Target, an ABM domain-containing protein from Actinomycetes: MPYFVEFVHYRTDLPEDRLVALRSAAILAVRDAHPDLLSVPALSRGEDGSWTDVWIYRTQEAAEKANAGAGDIPEFTAFAGALSGVEITAGHMPESAVSPL

Starting nanobody, numbered sequentially along the chain: QVQLVESGGGLVQPGGSLRLSCAASGFLFFLYTMNWYRQVPGQGLEWVTSIDHDGDTEYADSVKGRFTVSRDNPKSTVSLQMNSLKPEDTGVYYCMAREINDKDNVHWGQGTQVTVSS

Modelled complex:
Amino acid sequence: MPYFVEFVHYRTDLPEDRLVALRSAAILAVRDAHPDLLSVPALSRGEDGSWTDVWIYRTQEAAEKANAGAGDIPEFTAFAGALSGVEITAGHMPESAVSPL
Amino acid sequence: QVQLVESGGGLVQPGGSLRLSCAASGFLFFLYTMNWYRQVPGQGLEWVTSIDHDGDTEYADSVKGRFTVSRDNPKSTVSLQMNSLKPEDTGVYYCMAREINDKDNVHWGQGTQVTVSS
């Protein structure tokens, strides 16, 4: 079955090191609550200063469950609450497309 | 793909009740203030009620005491209980989501018809 990939686009007024620290804590807490969060392999800043954040789940259903429950995870609400203009685009990734990186 | 899908509209007699529901997907529901608007025939779009991320509610004067908004974050739904309906409540009811940290980031549903008539 293909994995489900969310490309999360946002802006923030946080310094980069604070963003990364909050994000790291959020990833661990979401993984503990939702073990089908498989990988969060990339965080990228665009030329306009916005961010693209890549979250990979085992299935679309797993991503939907995690997103619906995210408001109950304090580390995630601290991270997400510092963001603005949050947009999610998503797609299905063939299992064979995984890079060894 | 962001979606807001309203349901529960219909035809009801004056004094009756309806419960509208709005199912959301494709965005982080807890980061949004949820709103109900209505389009009354021959009039513009009218704000009806809001429920913020903390569950705090606001109501237009015309519906206070008759309408109750609620949200269920685990189910990504917002509901509107409408009691003591009047003919002037007739219209198309729209669900709208507004991001708390970006007031210009809004999403609209397609609407559900409510008709209050004898």

All structures and outcomes below were predicted by computer, and none was checked by experiment.

The F30Y mutant came out far behind the starting design, the initial reference, in the prediction. In CDR1, the binder's Phe30 had lain against the target's Ala70, Gly71, Phe76, Thr77 and Ala80, a largely helical, nonpolar patch. With tyrosine there was no reliable placement of the nanobody, perhaps because the added hydroxyl lacked room or a polar partner.

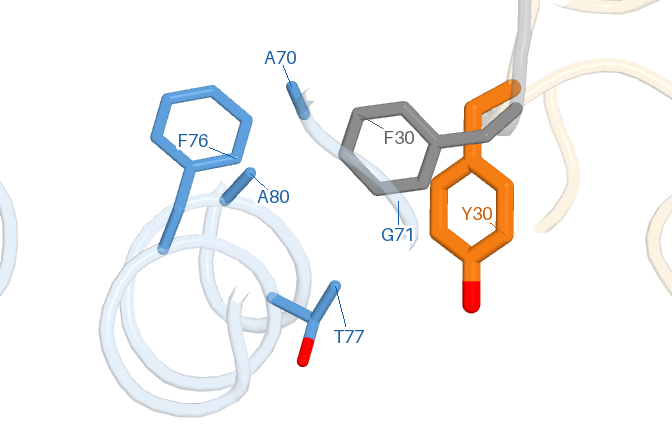
F30Y beside target Gly71, Phe76, Thr77 and Ala80, with the old side chain gray, the new one orange and the target blue. Each close-up shows one of several predicted models, with close polar atoms joined by dashes; only those that persist from model to model count as bonds in the text.

F30Q also fell far behind the reference in the prediction, leaving the binding mode uncertain. A flexible, polar glutamine was probably a poor substitute for a flat ring on the surface around target Phe76.

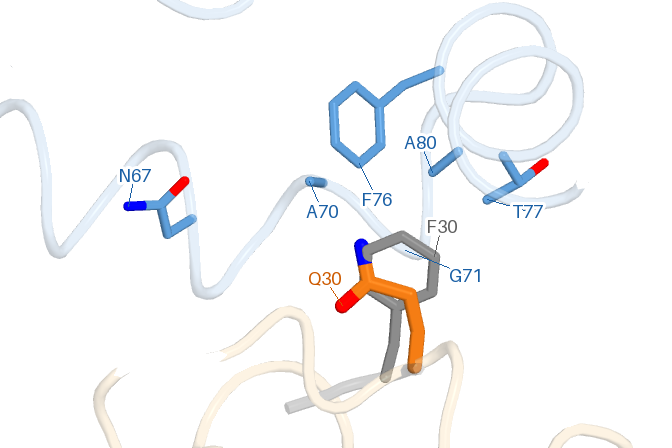
F30Q with target Asn67, Gly71, Phe76 and Ala80.

With F30P, the prediction put the mutant far behind and gave no dependable complex. Proline is nonpolar but short, so it probably could not cover the same helical patch, and it may also have bent CDR1.

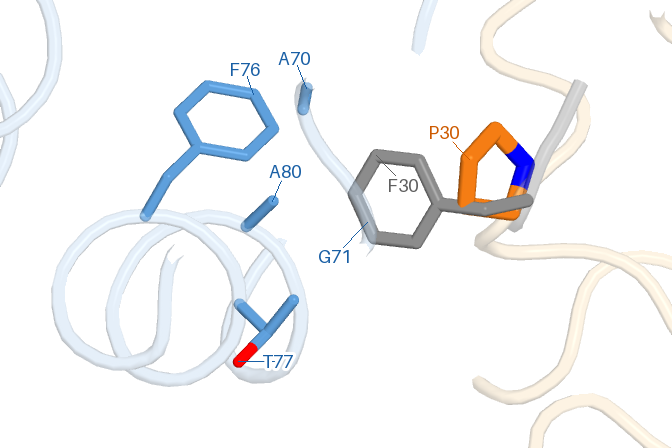
F30P with target Gly71, Phe76, Thr77 and Ala80.

L28F/L31M/E99D came out ahead in the prediction. In CDR1, Leu28 had touched target Asn67, Phe76 and Ile88, whereas Phe28 gave up Asn67 and added Ala80 and Val86, an entirely hydrophobic setting suited to its ring. Met31 kept the contact with target Ala80 and reached Gly81. In CDR3, the shorter Asp99 retained a hydrogen bond to the target's Gly85 backbone but lost Glu99's bond to Val86 and its packing on Ser84 and Gly85.

Elsewhere, binder Gln1 and Gly26 gained backbone-to-backbone hydrogen bonds with Ile88 in a target strand, Val2 met target Glu87, and Phe30 left target Ala70. No single replacement could be credited, and all three were carried into the new reference.

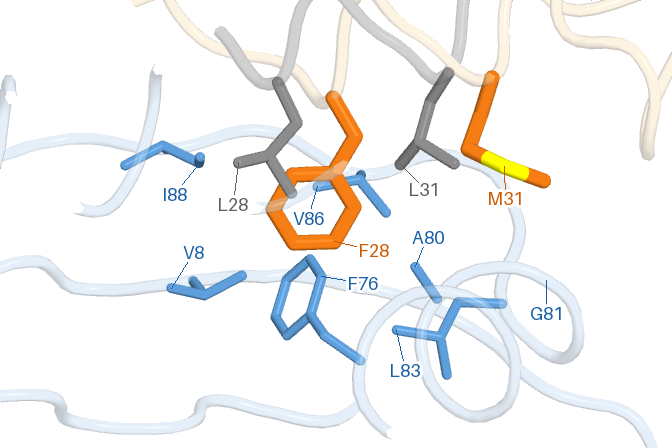
L28F and L31M with target Phe76, Ala80, Gly81, Val86 and Ile88.

G26N/F27L/F30Y came out far behind this reference in the prediction, without a credible docking. In CDR1, Gly26 had bonded to the backbone of target Ile88, and Phe27 had only grazed Val86 and Ile88. The tyrosine at binder position 30 might have been enough to explain the result, so little could be said about the other two replacements.

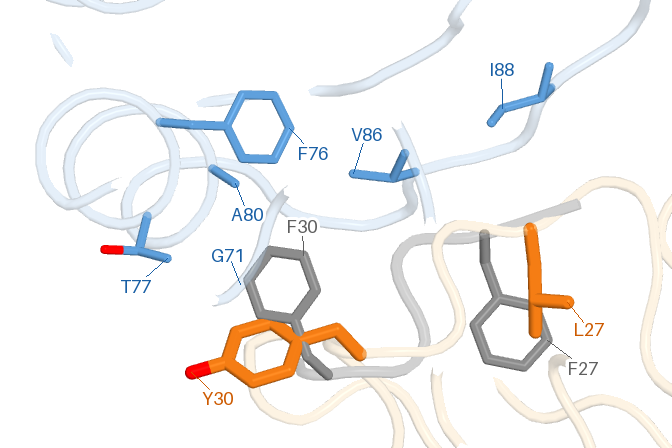
F30Y and F27L with target Phe76, Thr77, Val86 and Ile88.

F30Y alone, now made in the updated reference, again landed far behind in the prediction. Phe30's contacts with target Gly71, Phe76, Thr77 and Ala80 gave way to an unresolved binding mode, suggesting that the hydroxyl was unwelcome in either background.

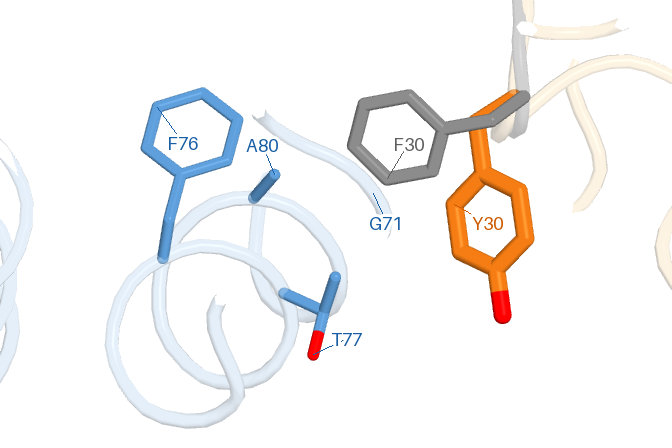
F30Y with target Gly71, Phe76, Thr77 and Ala80.

N101I left the mutant far behind in the prediction. From CDR3, Asn101 had hydrogen-bonded to the backbone of target Gly81 and Leu83 and rested on Ser84, where a helix runs into a loop. Isoleucine's side chain cannot make such bonds, which may be why no trustworthy complex emerged.

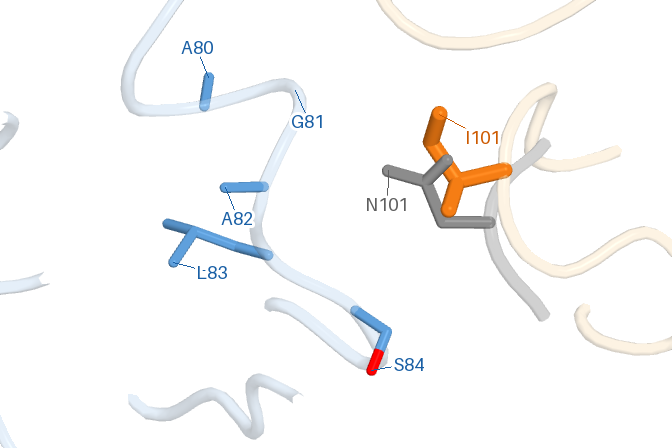
N101I with target Gly81, Leu83 and Ser84.

The prediction placed G26E/F30T/N101D far behind, with no settled position on the target. Glutamate added bulk and charge at the backbone contact with target Ile88, threonine removed the ring from the Phe76 patch, and aspartate lacked the amide donor that Asn101 had probably offered to the target's backbone. Any of these could have contributed.

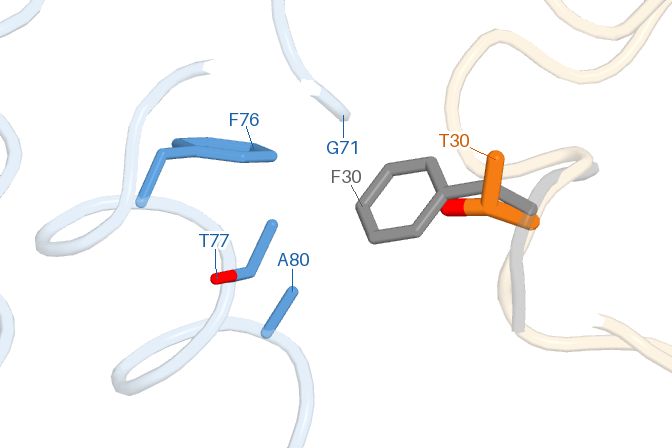
F30T, overlaid on the earlier design's pose, with target Gly71, Phe76, Thr77 and Ala80.

F27Y came out far behind in the prediction and could not be docked with confidence. Binder Phe27 had made only glancing contact with target Val86 and Ile88, so the contacts did not explain so large an effect from one hydroxyl.

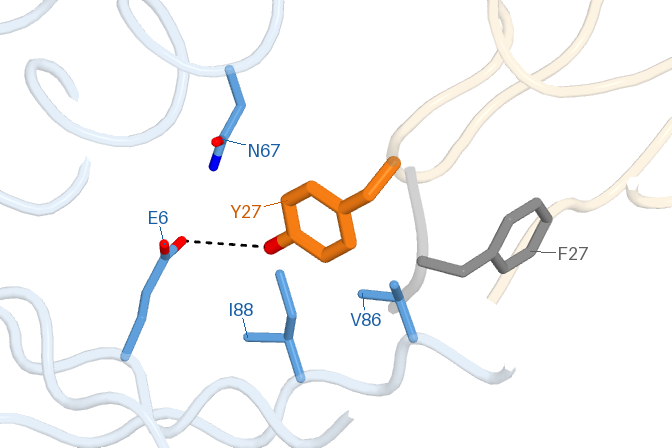
F27Y with target Glu6, Asn67, Val86 and Ile88.

F27I came out about level with the reference in the prediction and was not kept. Isoleucine brushed target Val86 and Ile88 just as phenylalanine had, suggesting that this position did not need an aromatic ring.

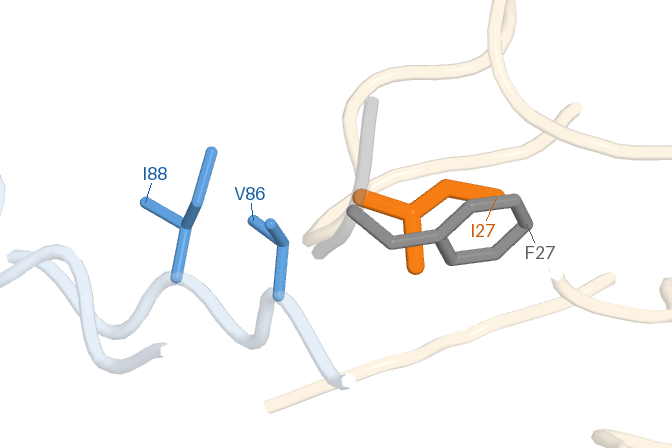
F27I with target Val86 and Ile88.

For F30N/M31Q/N101L, the prediction was far behind the reference, and the complex was poorly defined. Two polar amides replaced hydrophobic side chains that had covered the target from Gly71 to Gly81, while leucine replaced the amide bonded to the backbone of Gly81 and Leu83. The chemistry seemed mismatched at both sites, though the effects could not be separated.

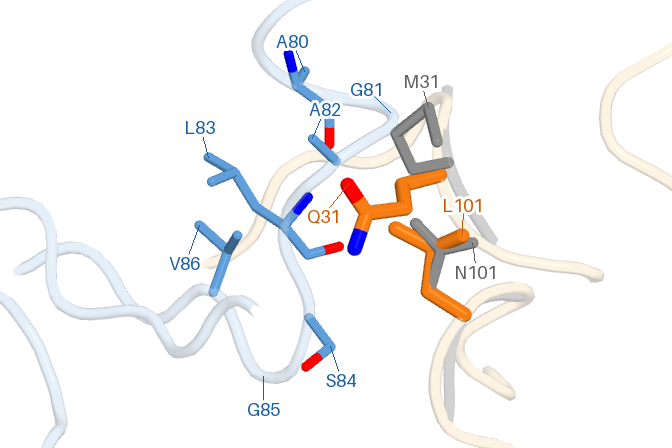
N101L and M31Q, overlaid on the earlier design's pose, with target Ala80, Gly81, Leu83 and Ser84.

Y32N moved ahead in the prediction and became the reference. Tyr32 in CDR1 had only skimmed target Val86, and Asn32 made no persistent contact, but binder Asp99 now packed against target Ser84. Removing the bulky ring may have let CDR3 settle closer to that target loop.

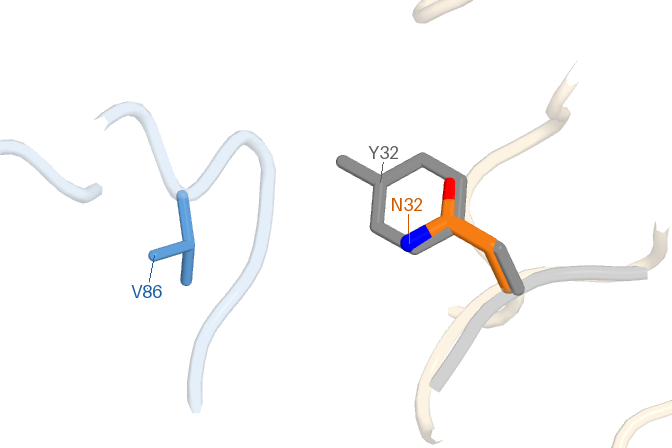
Y32N with target Val86.

F27H/F28I/N101T trailed far behind in the prediction, with no convincing bound arrangement. Histidine brought polarity near target Val86 and Ile88, and isoleucine offered less surface than Phe28 to the cluster of Phe76, Ala80, Val86 and Ile88. Threonine was perhaps too short to reproduce Asn101's bonds to the target backbone. The individual costs remained unknown.

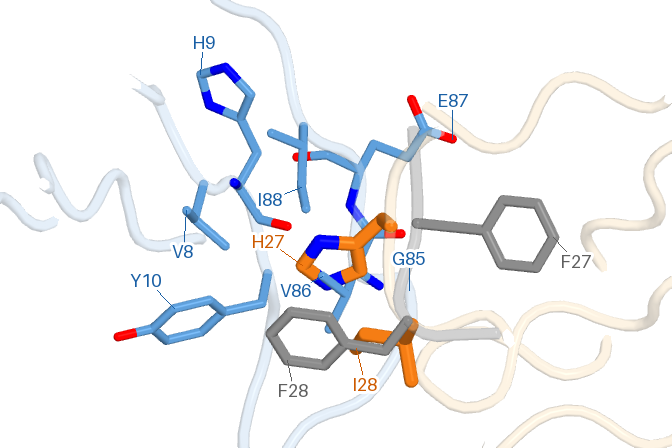
F28I and F27H, overlaid on the earlier design's pose, with target Val8, Val86, Glu87 and Ile88.

G26R/F28V/N105T likewise came out far behind in the prediction, its placement uncertain. Arginine put a long, charged side chain at the backbone contact with target Ile88, and valine probably underfilled Phe28's hydrophobic site. Asn105 in CDR3 had by then only lightly touched target Gly85 and Glu87, making its replacement a less obvious cause.

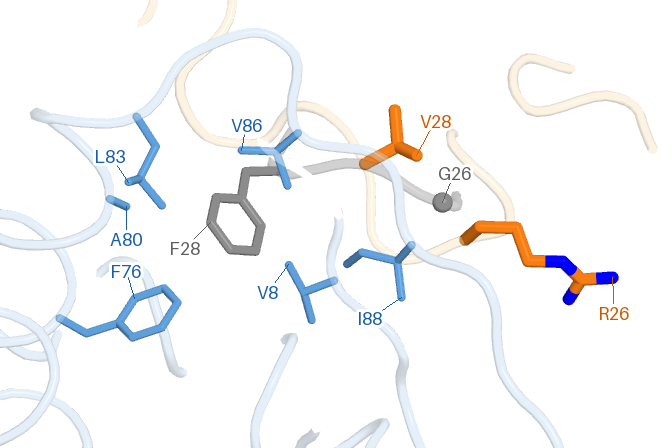
G26R and F28V, overlaid on the earlier design's pose, with target Phe76, Ala80, Val86 and Ile88.

The F27L/F28D/D99G mutant ended up far behind in the prediction and yielded no reliable complex. Besides altering the marginal contact at binder position 27, it put a negative charge where Phe28 had met hydrophobic target residues. It also removed the Asp99 side chain from beside target Ser84 and Gly85. Burying the charge was a plausible penalty, but was not tested alone.

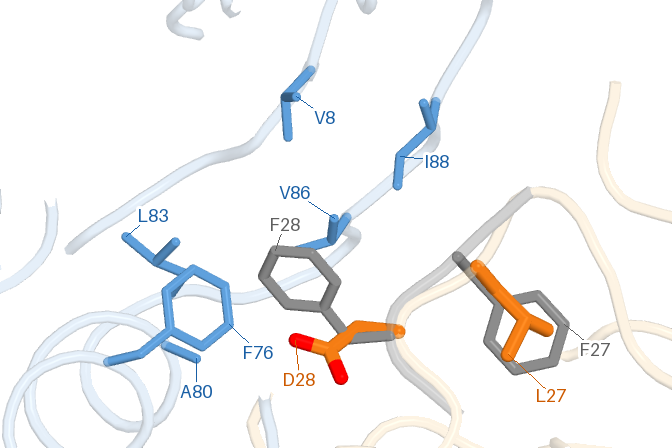
F28D and F27L, overlaid on the earlier design's pose, with target Phe76, Ala80, Val86 and Ile88.

G26V/F27P/H107K came out far behind in the prediction. Pro27 packed more fully on target Val86 and Ile88, and Phe30 regained target Ala70. However, both backbone bonds to target Ile88, from binder positions 1 and 26, disappeared, as did the contacts of Phe28 with Ile88 and Val2 with Glu87. Lys107 in CDR3 lost histidine's faint touch on target Glu87 despite their opposite charges. Valine and proline may have restricted CDR1 so that it no longer lay along the target strand.

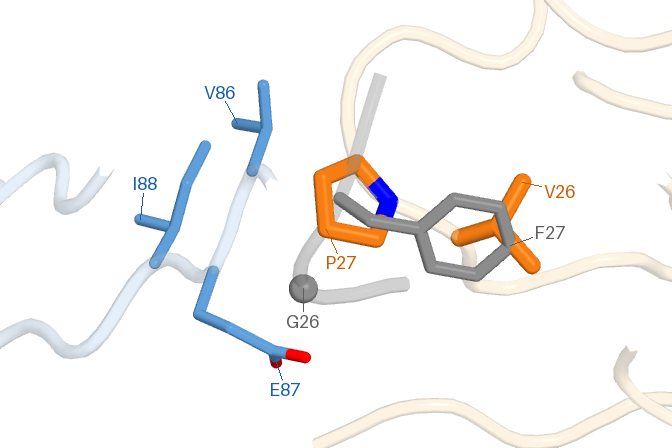
F27P and G26V with target Val86, Glu87 and Ile88.

R98Q/I100V/N105H, all in CDR3, came out ahead in the prediction and was adopted. Binder positions 98 and 100 had no lasting target contact before or after. Where Asn105 had made only slight contact, His105 packed on target Gly85 and Glu87 and hydrogen-bonded to Glu87, which binder His107 now packed against too. Histidine's ability both to pack and to donate a hydrogen bond made it the likeliest contributor, although indirect effects of the other replacements were not excluded.

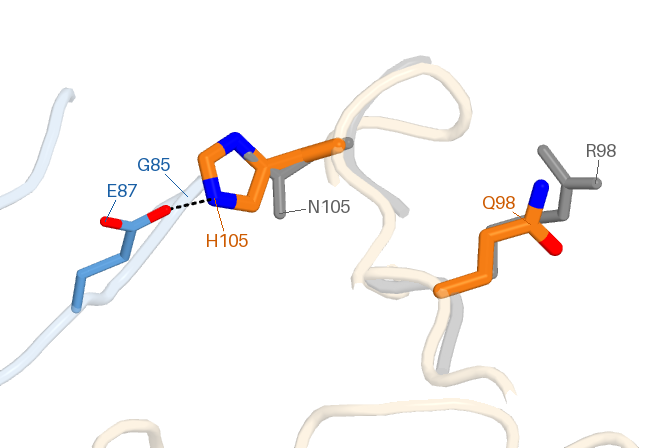
N105H and R98Q with target Gly85 and Glu87.

The best design overall carried L28F/L31M/Y32N/R98Q/E99D/I100V/N105H and came out far ahead of the start in the prediction, with a confidently modelled interface.

Its sequence: QVQLVESGGGLVQPGGSLRLSCAASGFFFFMNTMNWYRQVPGQGLEWVTSIDHDGDTEYADSVKGRFTVSRDNPKSTVSLQMNSLKPEDTGVYYCMAQDVNDKDHVHWGQGTQVTVSS

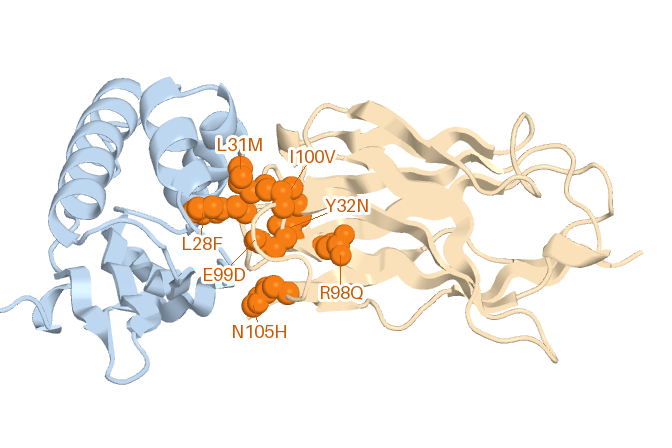
The whole final complex, with the target pale blue, the binder pale orange and side chains that differ from the start as orange spheres.

The predictions favored hydrophobic CDR1 side chains over the target's helical patch and neighboring strand: Phe30 on Gly71, Phe76, Thr77 and Ala80, Phe28 on Phe76, Ala80, Val86 and Ile88, and Met31 on Ala80 and Gly81. They favored polar CDR3 side chains along the target's loop and strand, with Asn101 bonding to the backbone of Gly81 and Leu83, Asp99 to that of Gly85, and His105 to Glu87. Binder Gln1 and Gly26 paired with the backbone of target Ile88, while Val2 and His107 packed on Glu87 and framework Pro74 on Ala68. Asparagine was preferred to tyrosine at binder position 32, and position 27 accepted phenylalanine or isoleucine.

The clearest things to avoid, each predicted in isolation, were tyrosine, glutamine or proline at binder position 30, tyrosine at 27 and isoleucine at 101. Replacing Gly26, or putting a smaller or charged residue in place of Phe28, was also disfavored, though only ever in combination with other replacements.